Biochemist: What surface does the binder cover on this target, an MmcQ/YjbR family DNA-binding protein from Nocardia?

The target sequence: MAVIEDVSPLGAELERSYQVYVRGRLKFRVKQIVYVAFSLDETVMGFAFPREERAALIASEPHKFQMPSASDMRFNWIESDLAALDPTEAGELVVDAWRMVVPKKLSRAYDLTYPHGSV

The starting binder, an 82-residue minibinder: GEEEEEEEEEEITLEGLSEEDKEKLREYARDFVSDDVNQEEGFLLKAAAEFFEEQGYSVSPESLDELFVLFKAYLKEAKENQ

Here is the predicted structure of the unmutated complex.
Amino acid sequence: MAVIEDVSPLGAELERSYQVYVRGRLKFRVKQIVYVAFSLDETVMGFAFPREERAALIASEPHKFQMPSASDMRFNWIESDLAALDPTEAGELVVDAWRMVVPKKLSRAYDLTYPHGSV
Amino acid sequence: GEEEEEEEEEEITLEGLSEEDKEKLREYARDFVSDDVNQEEGFLLKAAAEFFEEQGYSVSPESLDELFVLFKAYLKEAKENQ
């Protein structure tokens, strides 16, 4: 069961990433691209995700993921209730969202620093 | 061009943009070109929406489409000046 504090450090620690509050909502940004945003009550995490793939993810895990609001349906965006996620899982979603918005060379450098392959 | 209402939670439209807002948007577009970030259209569209949300505006889908055309023109301008 994740809470915002399980992921907020990543928003400041990932390369080129920083946190901002915009009208009371916490967001993670790389330059002007918001790749994670939280609801005002901090229970829902929105994050960058391929628009073409989100229906499949929601179908596979409907207790974790949901379509964004009608106004957000046109973006590469999906939502999750933090309480439905493990803290590790929530962190992985944040890193994946960051990978989508940074150059490939940065995401590759990150993967080399934190490899998860087999030996 | 006339600004009918510029109060809190006012819906922003292309006709409602001040010259100051246009210059801020142009500067915002320059940051995208000069920065090494993903410029896929889905991220650009959201970036345009975020710009106006940060200013306190409400943006309808139709207004966002028009404002996005301007943002893309500024992105093209910025790319040509690189």
């Amino acid at each position: 069961m994740a809470v915002i504090e399980d992921v907020s450090p990543l928003g400041a620690e990932l390369e080129r990433s920083y946190q901002v509050y915009v009208r009371g909502r916490l967001k993670f940004r790389v330059k002007q691209i918001v790749y994670v945003a939280f609801s005002l009550d901090e229970t829902v995490m929105g994050f960058a995700f391929p628009r073409e793939e989100r229906a499949a993810l929601i179908a596979s895990e409907p207790h974790k993921f949901q379509m964004p609001s009608a106004s957000d349906m046109r973006f590469n965006w999906i939502e999750s209730d933090l309480a439905a996620l493990d803290p590790t899982e929530a962190g992985e979603l944040v890193v994946d969202a960051w990978r989508m918005v940074v150059p490939k060379k940065l995401s590759r450098a990150y993967d080399l620093t934190y490899p998860h392959g087999s030996v | 061009g006339e600004e009918e209402e510029e109060e809190e939670e006012e819906e922003i439209t292309l006709e409602g943009l001040s010259e100051e807002d246009k210059e801020k948007l142009r500067e915002y577009a320059r940051d995208f070109v000069s920065d090494d970030v993903n410029q896929e259209e889905g991220f650009l569209l959201k970036a345009a929406a975020e710009f106006f949300e940060e200013q306190g505006y409400s943006v309808s889908p139709e207004s966002l489409d028009e404002l996005f055309v301007l943002f893309k023109a500024y992105l093209k301008e910025a790319k040509e000046n690189q």

Structural biologist: It covers a nonpolar patch, including target I33, V34, F75, W77, M100 and V101, bordered by basic residues such as R25, K27, R29 and R74. The binder's second helix makes most of the contacts, helped by the first and third helices and a loop. All structures and outcomes here are computed predictions, with no binding measured.

Biochemist: True or false: with G42→W + F43→Y + L64→I, the binder is predicted to bind less well than at the start.

Structural biologist: True. Binder F43, in the second helix, nestles against target I33, A48, N76, M100 and V101. Tyrosine hydrogen-bonds to the M100 backbone but leaves A48 and N76, while W42 settles against N76 and M100. Binder E40 loses its hydrogen bond to target N76, and I64 lets go of target F75. The added bulk may crowd this site.

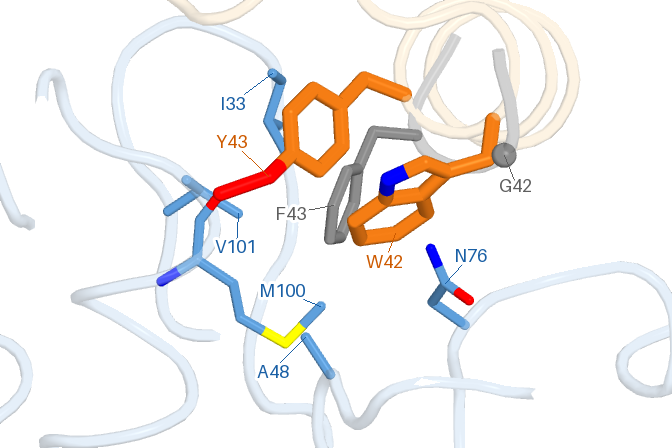
F43→Y and G42→W near target I33, N76, M100 and V101, with old side chains gray, new ones orange and target residues blue. In every panel, a dashed line is a polar contact in that particular model; some don't hold up in repeat predictions, and the text doesn't count them.

Biochemist: True or false: relative to the start, E9→L + S34→N + E50→A would favor binding in the model.

Structural biologist: False; it would disfavor it. Alanine gives up binder E50's salt bridge to target K27 and its contact with V34, and binder E53 also loses its bridges to target R25 and K27. L9 rests on target R23, and N34 makes no lasting contact. Lost charge pairing is the likeliest cost.

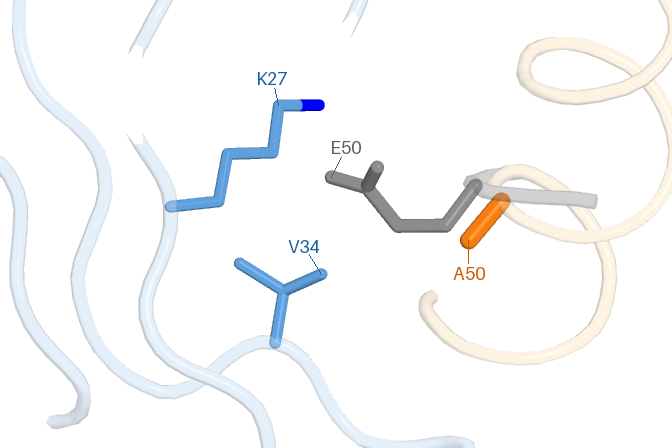
E50→A beside target K27 and V34.

Biochemist: Describe the predicted effect of F43→H + K46→E + D65→E.

Structural biologist: Decline, and a steep one, with no reliable placement of the binder. Histidine puts a polar ring in F43's largely nonpolar site, and glutamate replaces a lysine lying across target V34, F75 and W77. Either could be costly.

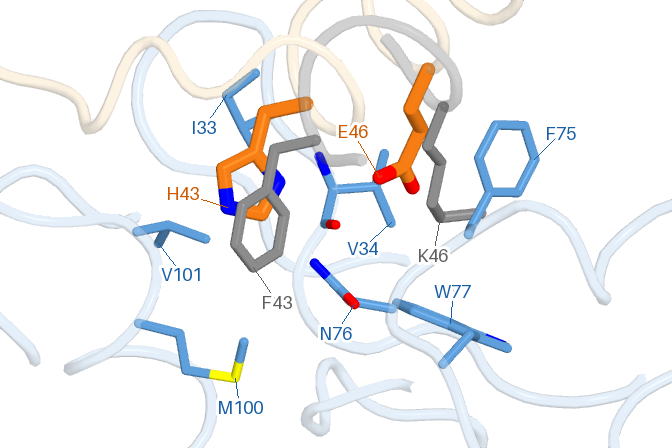
F43→H and K46→E near target I33, V34, F75, W77 and M100.

Biochemist: What would you expect from K46→V + E54→Y + L64→W?

Structural biologist: Probably much weaker binding, and again no trustworthy complex. Valine may be too short to cover target F75 and W77 as lysine does. Tyrosine cannot keep binder E54's salt bridge to target R29, and tryptophan adds bulk where binder L64 meets target R74 and F75.

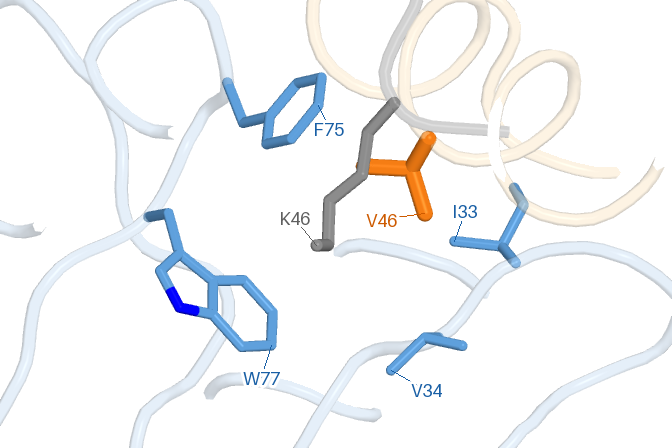
K46→V near target I33, V34, F75 and W77.

Biochemist: True or false: with E54→Y + G56→W + L64→M, predicted binding falls short of the starting design's.

Structural biologist: True. Y54 still touches target V22 but has no bridge to R29, and binder E53 loses its bridge to target R25. M64 only grazes target R74. The loop's W56 leans on target R23, apparently too little compensation.

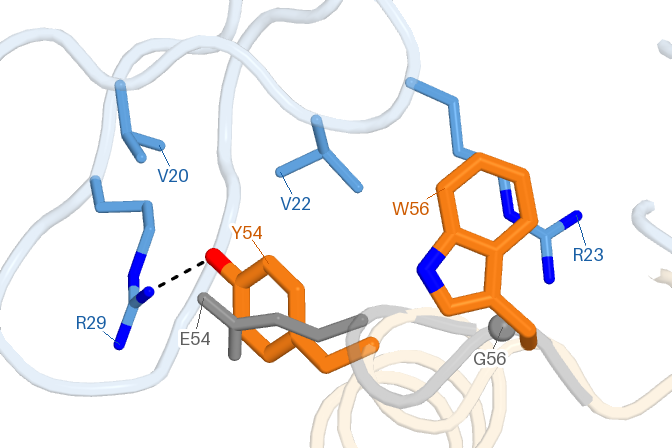
E54→Y and G56→W near target V22, R23 and R29.

Biochemist: True or false: D31→L + E50→Q would improve predicted binding.

Structural biologist: False; it would weaken it. Binder L31 trades a hydrogen bond to target Q32 for packing. Q50 keeps glutamate's shape but loses the bridge to target K27, and binder E53's bridge to target R25 goes too, although binder D36 gains one to target K31. As with alanine, this suggests that charge matters at 50.

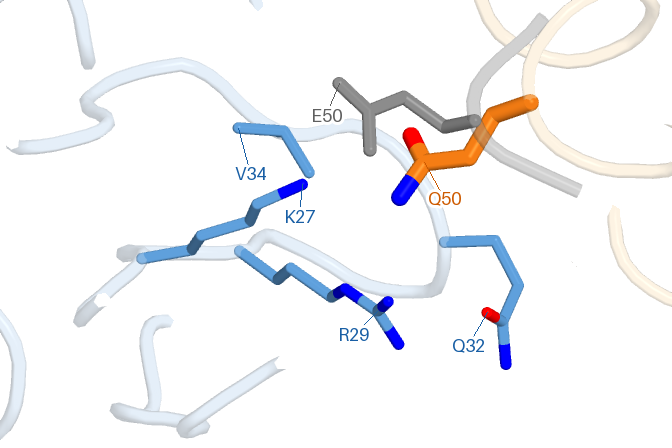
E50→Q among target K27, R29, Q32 and V34.

Biochemist: What does the model make of L45→H + K46→H + D65→N?

Structural biologist: Improvement, so this becomes the best design so far. Binder H45 keeps leucine's contacts with target R74 and F75, while H46 lies against target F75 and W77. N65 swaps a salt bridge to target R74 for a hydrogen bond, and binder E40 gains a bridge to target R51. Flat rings may suit this aromatic patch, and removing a lysine may help near so many positive charges.

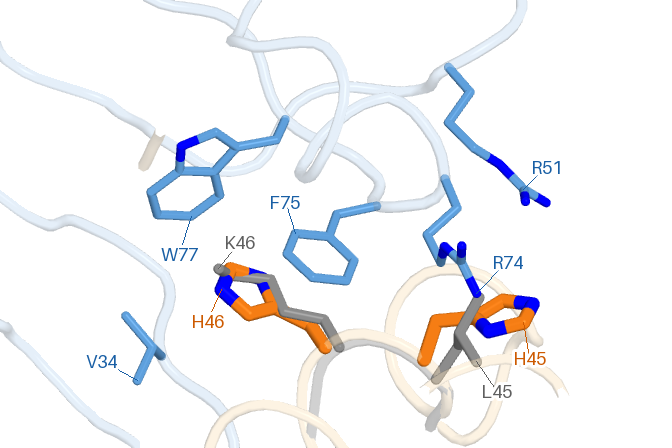
K46→H and L45→H near target R74, F75 and W77.

Biochemist: What would you expect on adding E6→K + F32→V + P61→A to that design?

Structural biologist: Probably stronger binding, and these swaps are carried forward too. Binder V32, in the first helix, keeps target Q32 but leaves I33. A61 loses proline's backbone hydrogen bond to target R74, and K6 has no stable contact. Binder D35 gains a hydrogen bond to target Q32 and binder H46 reaches target V34, but other contacts disappear, so the interface doesn't clearly explain the gain.

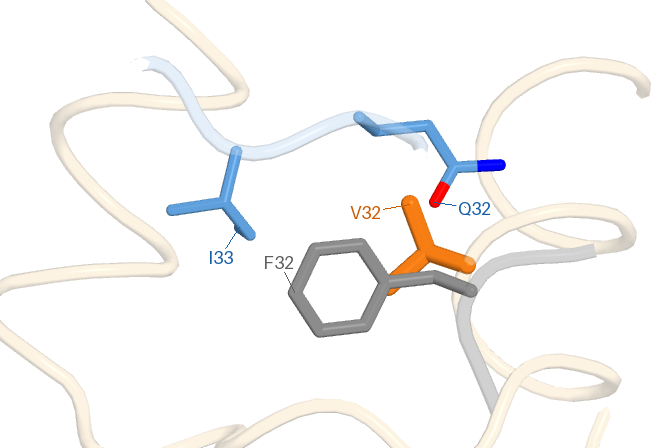
F32→V beside target Q32 and I33.

Biochemist: True or false: with V32→I + D36→N + A47→G, modelled binding is weaker than for the best design so far.

Structural biologist: True, and by a wide margin. Binder residue 32 shifts from target Q32 to I33, binder D35 loses its hydrogen bond to target Q32, and N36 merely brushes target P103. These changes seem small for such a drop; glycine at 47 might also destabilize the second helix.

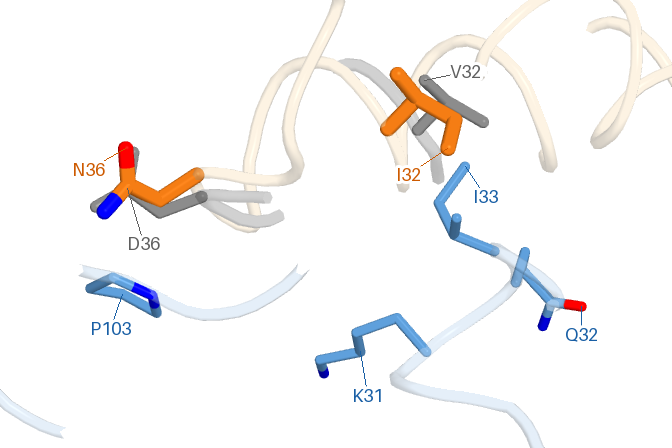
V32→I and D36→N near target K31, Q32, I33 and P103.

Biochemist: True or false: E2→G + E50→D + L64→F would favor binding in the prediction.

Structural biologist: True, and it becomes the best design so far. Binder D50 is shorter but preserves the salt bridges that E50 by now makes to target K27 and R29. F64 moves from target F75 to R74, where an aromatic ring can suit arginine, and binder H45 gains a hydrogen bond to that arginine's backbone. G2 makes no lasting contact. No single swap can take the credit.

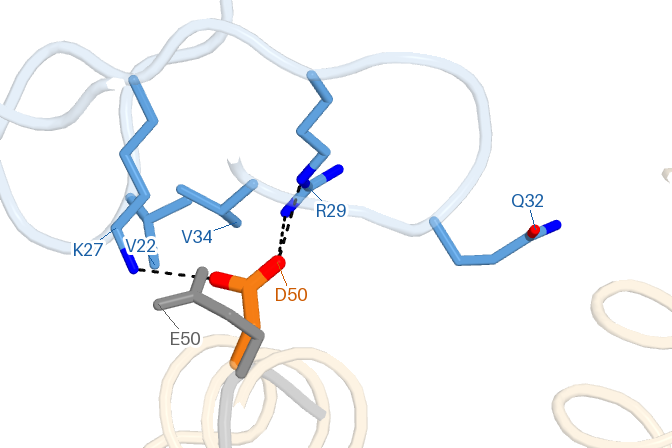
E50→D near target K27, R29 and V34.

Biochemist: Give me a word for the predicted effect of E40→R + A49→R + E53→P.

Structural biologist: Decline, a severe one, with no dependable binding arrangement. Binder E40 pairs with target R51, so arginine there would face a like charge. R49 adds bulk where alanine fits against target F75. Proline removes binder E53's bridges to target R25 and K27 and may distort the helix.

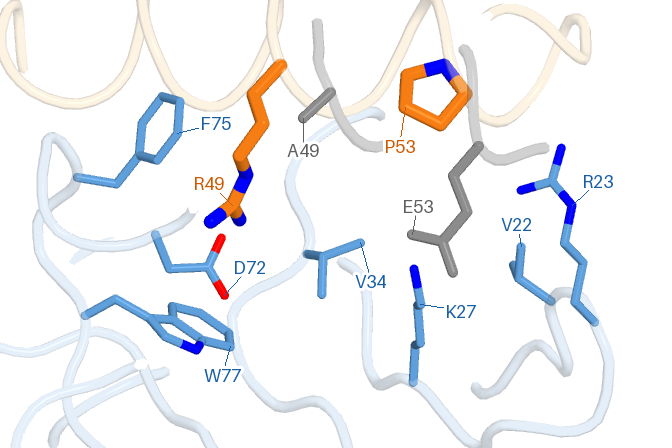
E53→P and A49→R near target V22, R23, K27 and F75.

Biochemist: What would you expect from D35→W + A47→Q + E53→D?

Structural biologist: Much weaker binding, most likely. Binder E53 lies along target V22 and R23 to reach R25 and K27, whereas D53 only skims R23, so length seems to matter here. W35 loses the hydrogen bond to target Q32. Q47 presses on target I33 while binder F43 loses it, perhaps through crowding.

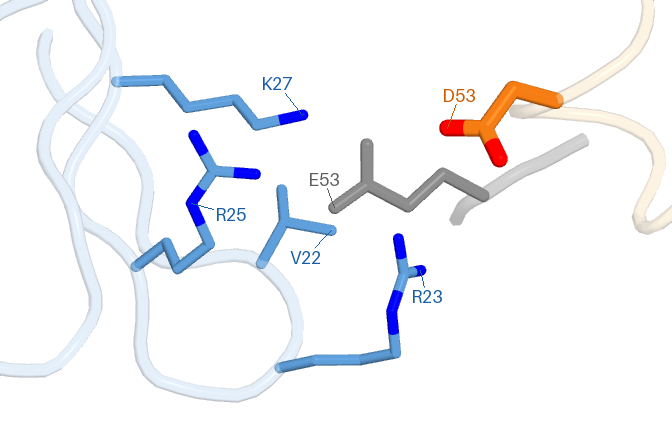
E53→D near target V22, R23, R25 and K27.

Biochemist: True or false: with A47→K + E53→K, the binder is predicted to hold the target less well.

Structural biologist: True, far less well, and the model cannot settle on a complex. K53 would aim a positive charge at target R25 and K27, and K47 puts a long charged chain beside target Q32 and I33. Repulsion and crowding are both plausible.

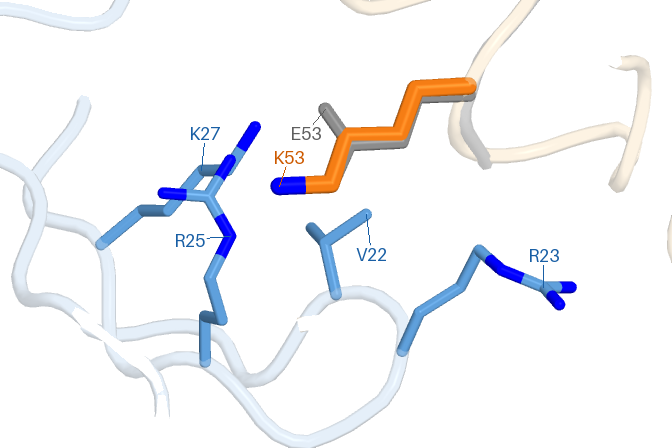
E53→K, laid onto the earlier design's pose, near target V22, R23, R25 and K27.

Biochemist: True or false: E53→R + N65→E would favor predicted binding.

Structural biologist: False; it would strongly disfavor it. Binder R53 abandons target R25 and K27 for a salt bridge with D72 and contacts with S71 and F75. E65 bridges to target R74, but binder E40 loses target R51. The new pairs apparently cannot replace the old.

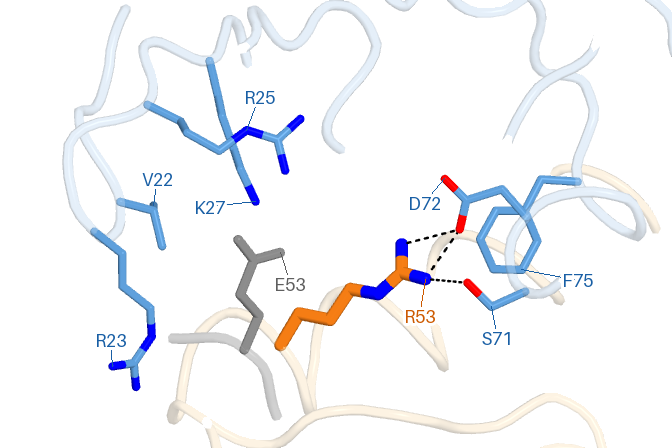
E53→R with target R25, K27, S71, D72 and F75.

Biochemist: How does D35→Q + H45→E + E54→D fare in the model?

Structural biologist: Decline, a large one. Binder E45 pairs with target R51 as binder E40 loses that partner, so the acids may compete. Histidine's hydrogen bond to the target R74 backbone goes, as does binder D35's to target Q32. D54 keeps target R29, and binder N38 regains contact with target V101.

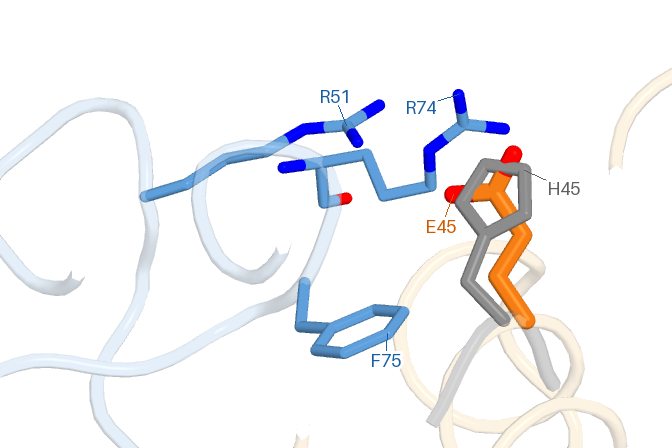
H45→E near target R51, R74 and F75.

Biochemist: What would you expect with F43→M + H45→K + H46→Q?

Structural biologist: Probably far weaker binding; no convincing complex emerges. Flexible chains replace the binder's rings over target I33, F75, W77 and M100, and K45 brings positive charge near target R74. The nonpolar patch may be poorly covered as a result.

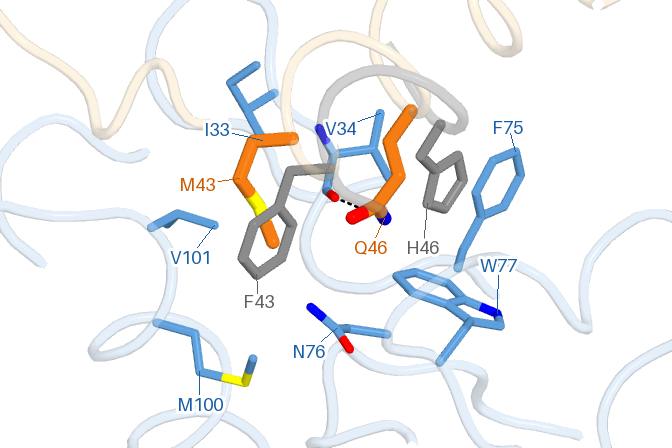
F43→M and H46→Q near target I33, F75, W77 and M100.

Biochemist: True or false: with D35→E + E53→Q + A61→K, predicted binding drops below the best design so far.

Structural biologist: True, far below. Binder E35 gains salt bridges to target R16 and K31, and K61, like alanine, hardly meets target R74. But Q53 makes only glancing contact with target R23, R25 and K27. Glutamine has the length without the charge, which suggests that 53 needs both.

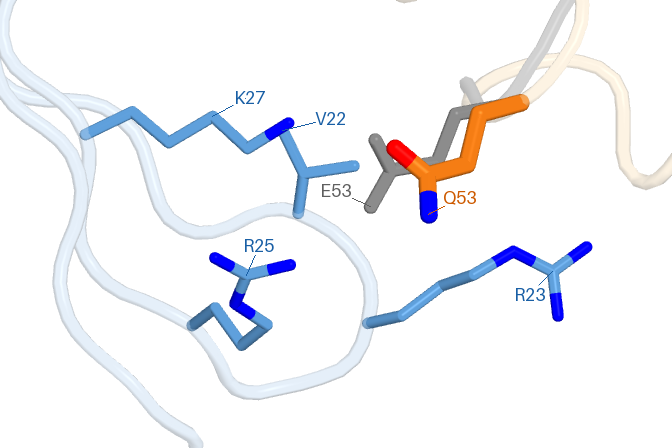
E53→Q near target V22, R23, R25 and K27.

Biochemist: True or false: E9→L + D35→A would favor binding in the model.

Structural biologist: True, so these swaps stay. Binder L9 gives up glutamate's bridge to target R23, and A35 loses the hydrogen bond to target Q32 while still touching K31. However, the backbones of binder A35 and D36 now hydrogen-bond to target R16, and binder N38 regains its backbone hydrogen bond with target V101. A small side chain may let this loop settle more closely.

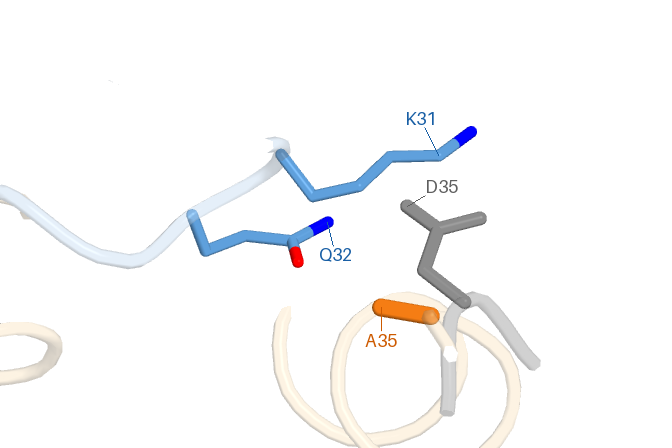
D35→A beside target K31 and Q32.

Biochemist: Which design comes out best overall?

Structural biologist: That one, which carries E2→G + E6→K + E9→L + F32→V + D35→A + L45→H + K46→H + E50→D + P61→A + L64→F + D65→N. It is predicted to bind far better than the start, with a confidently modelled interface.

Its sequence: GGEEEKEELEEITLEGLSEEDKEKLREYARDVVSADVNQEEGFLHHAAADFFEEQGYSVSAESFNELFVLFKAYLKEAKENQ

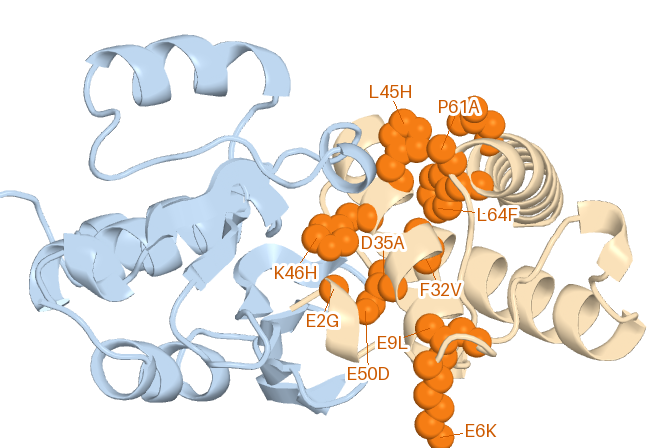
The whole final complex, with the target pale blue, the binder pale orange and side chains that differ from the start as orange spheres.

Biochemist: So what does this target want from a binder?

Structural biologist: Every round combines swaps, so the lessons for single positions are inferences. The predictions favor a second helix that covers the nonpolar patch with rings: phenylalanine at 43 against target I33, M100 and V101, and histidines at 45 and 46 around target F75. They also favor acids facing the basic border: glutamate at 53 for target R25 and K27, aspartate or glutamate at 50 for K27 and R29, an acid at 54 for R29, and glutamate at 40 for R51.

At the edges, the favored design has alanine at 35, the loop around binder N38 hydrogen-bonded to the target, and binder F64 and N65 meeting target R74. The things to avoid are shortening, neutralizing or reversing the acid at 53, neutralizing 50, replacing F43, and adding bulk at 42, 47 or 49. A new salt bridge is no guarantee of a better prediction, especially when an existing one is lost.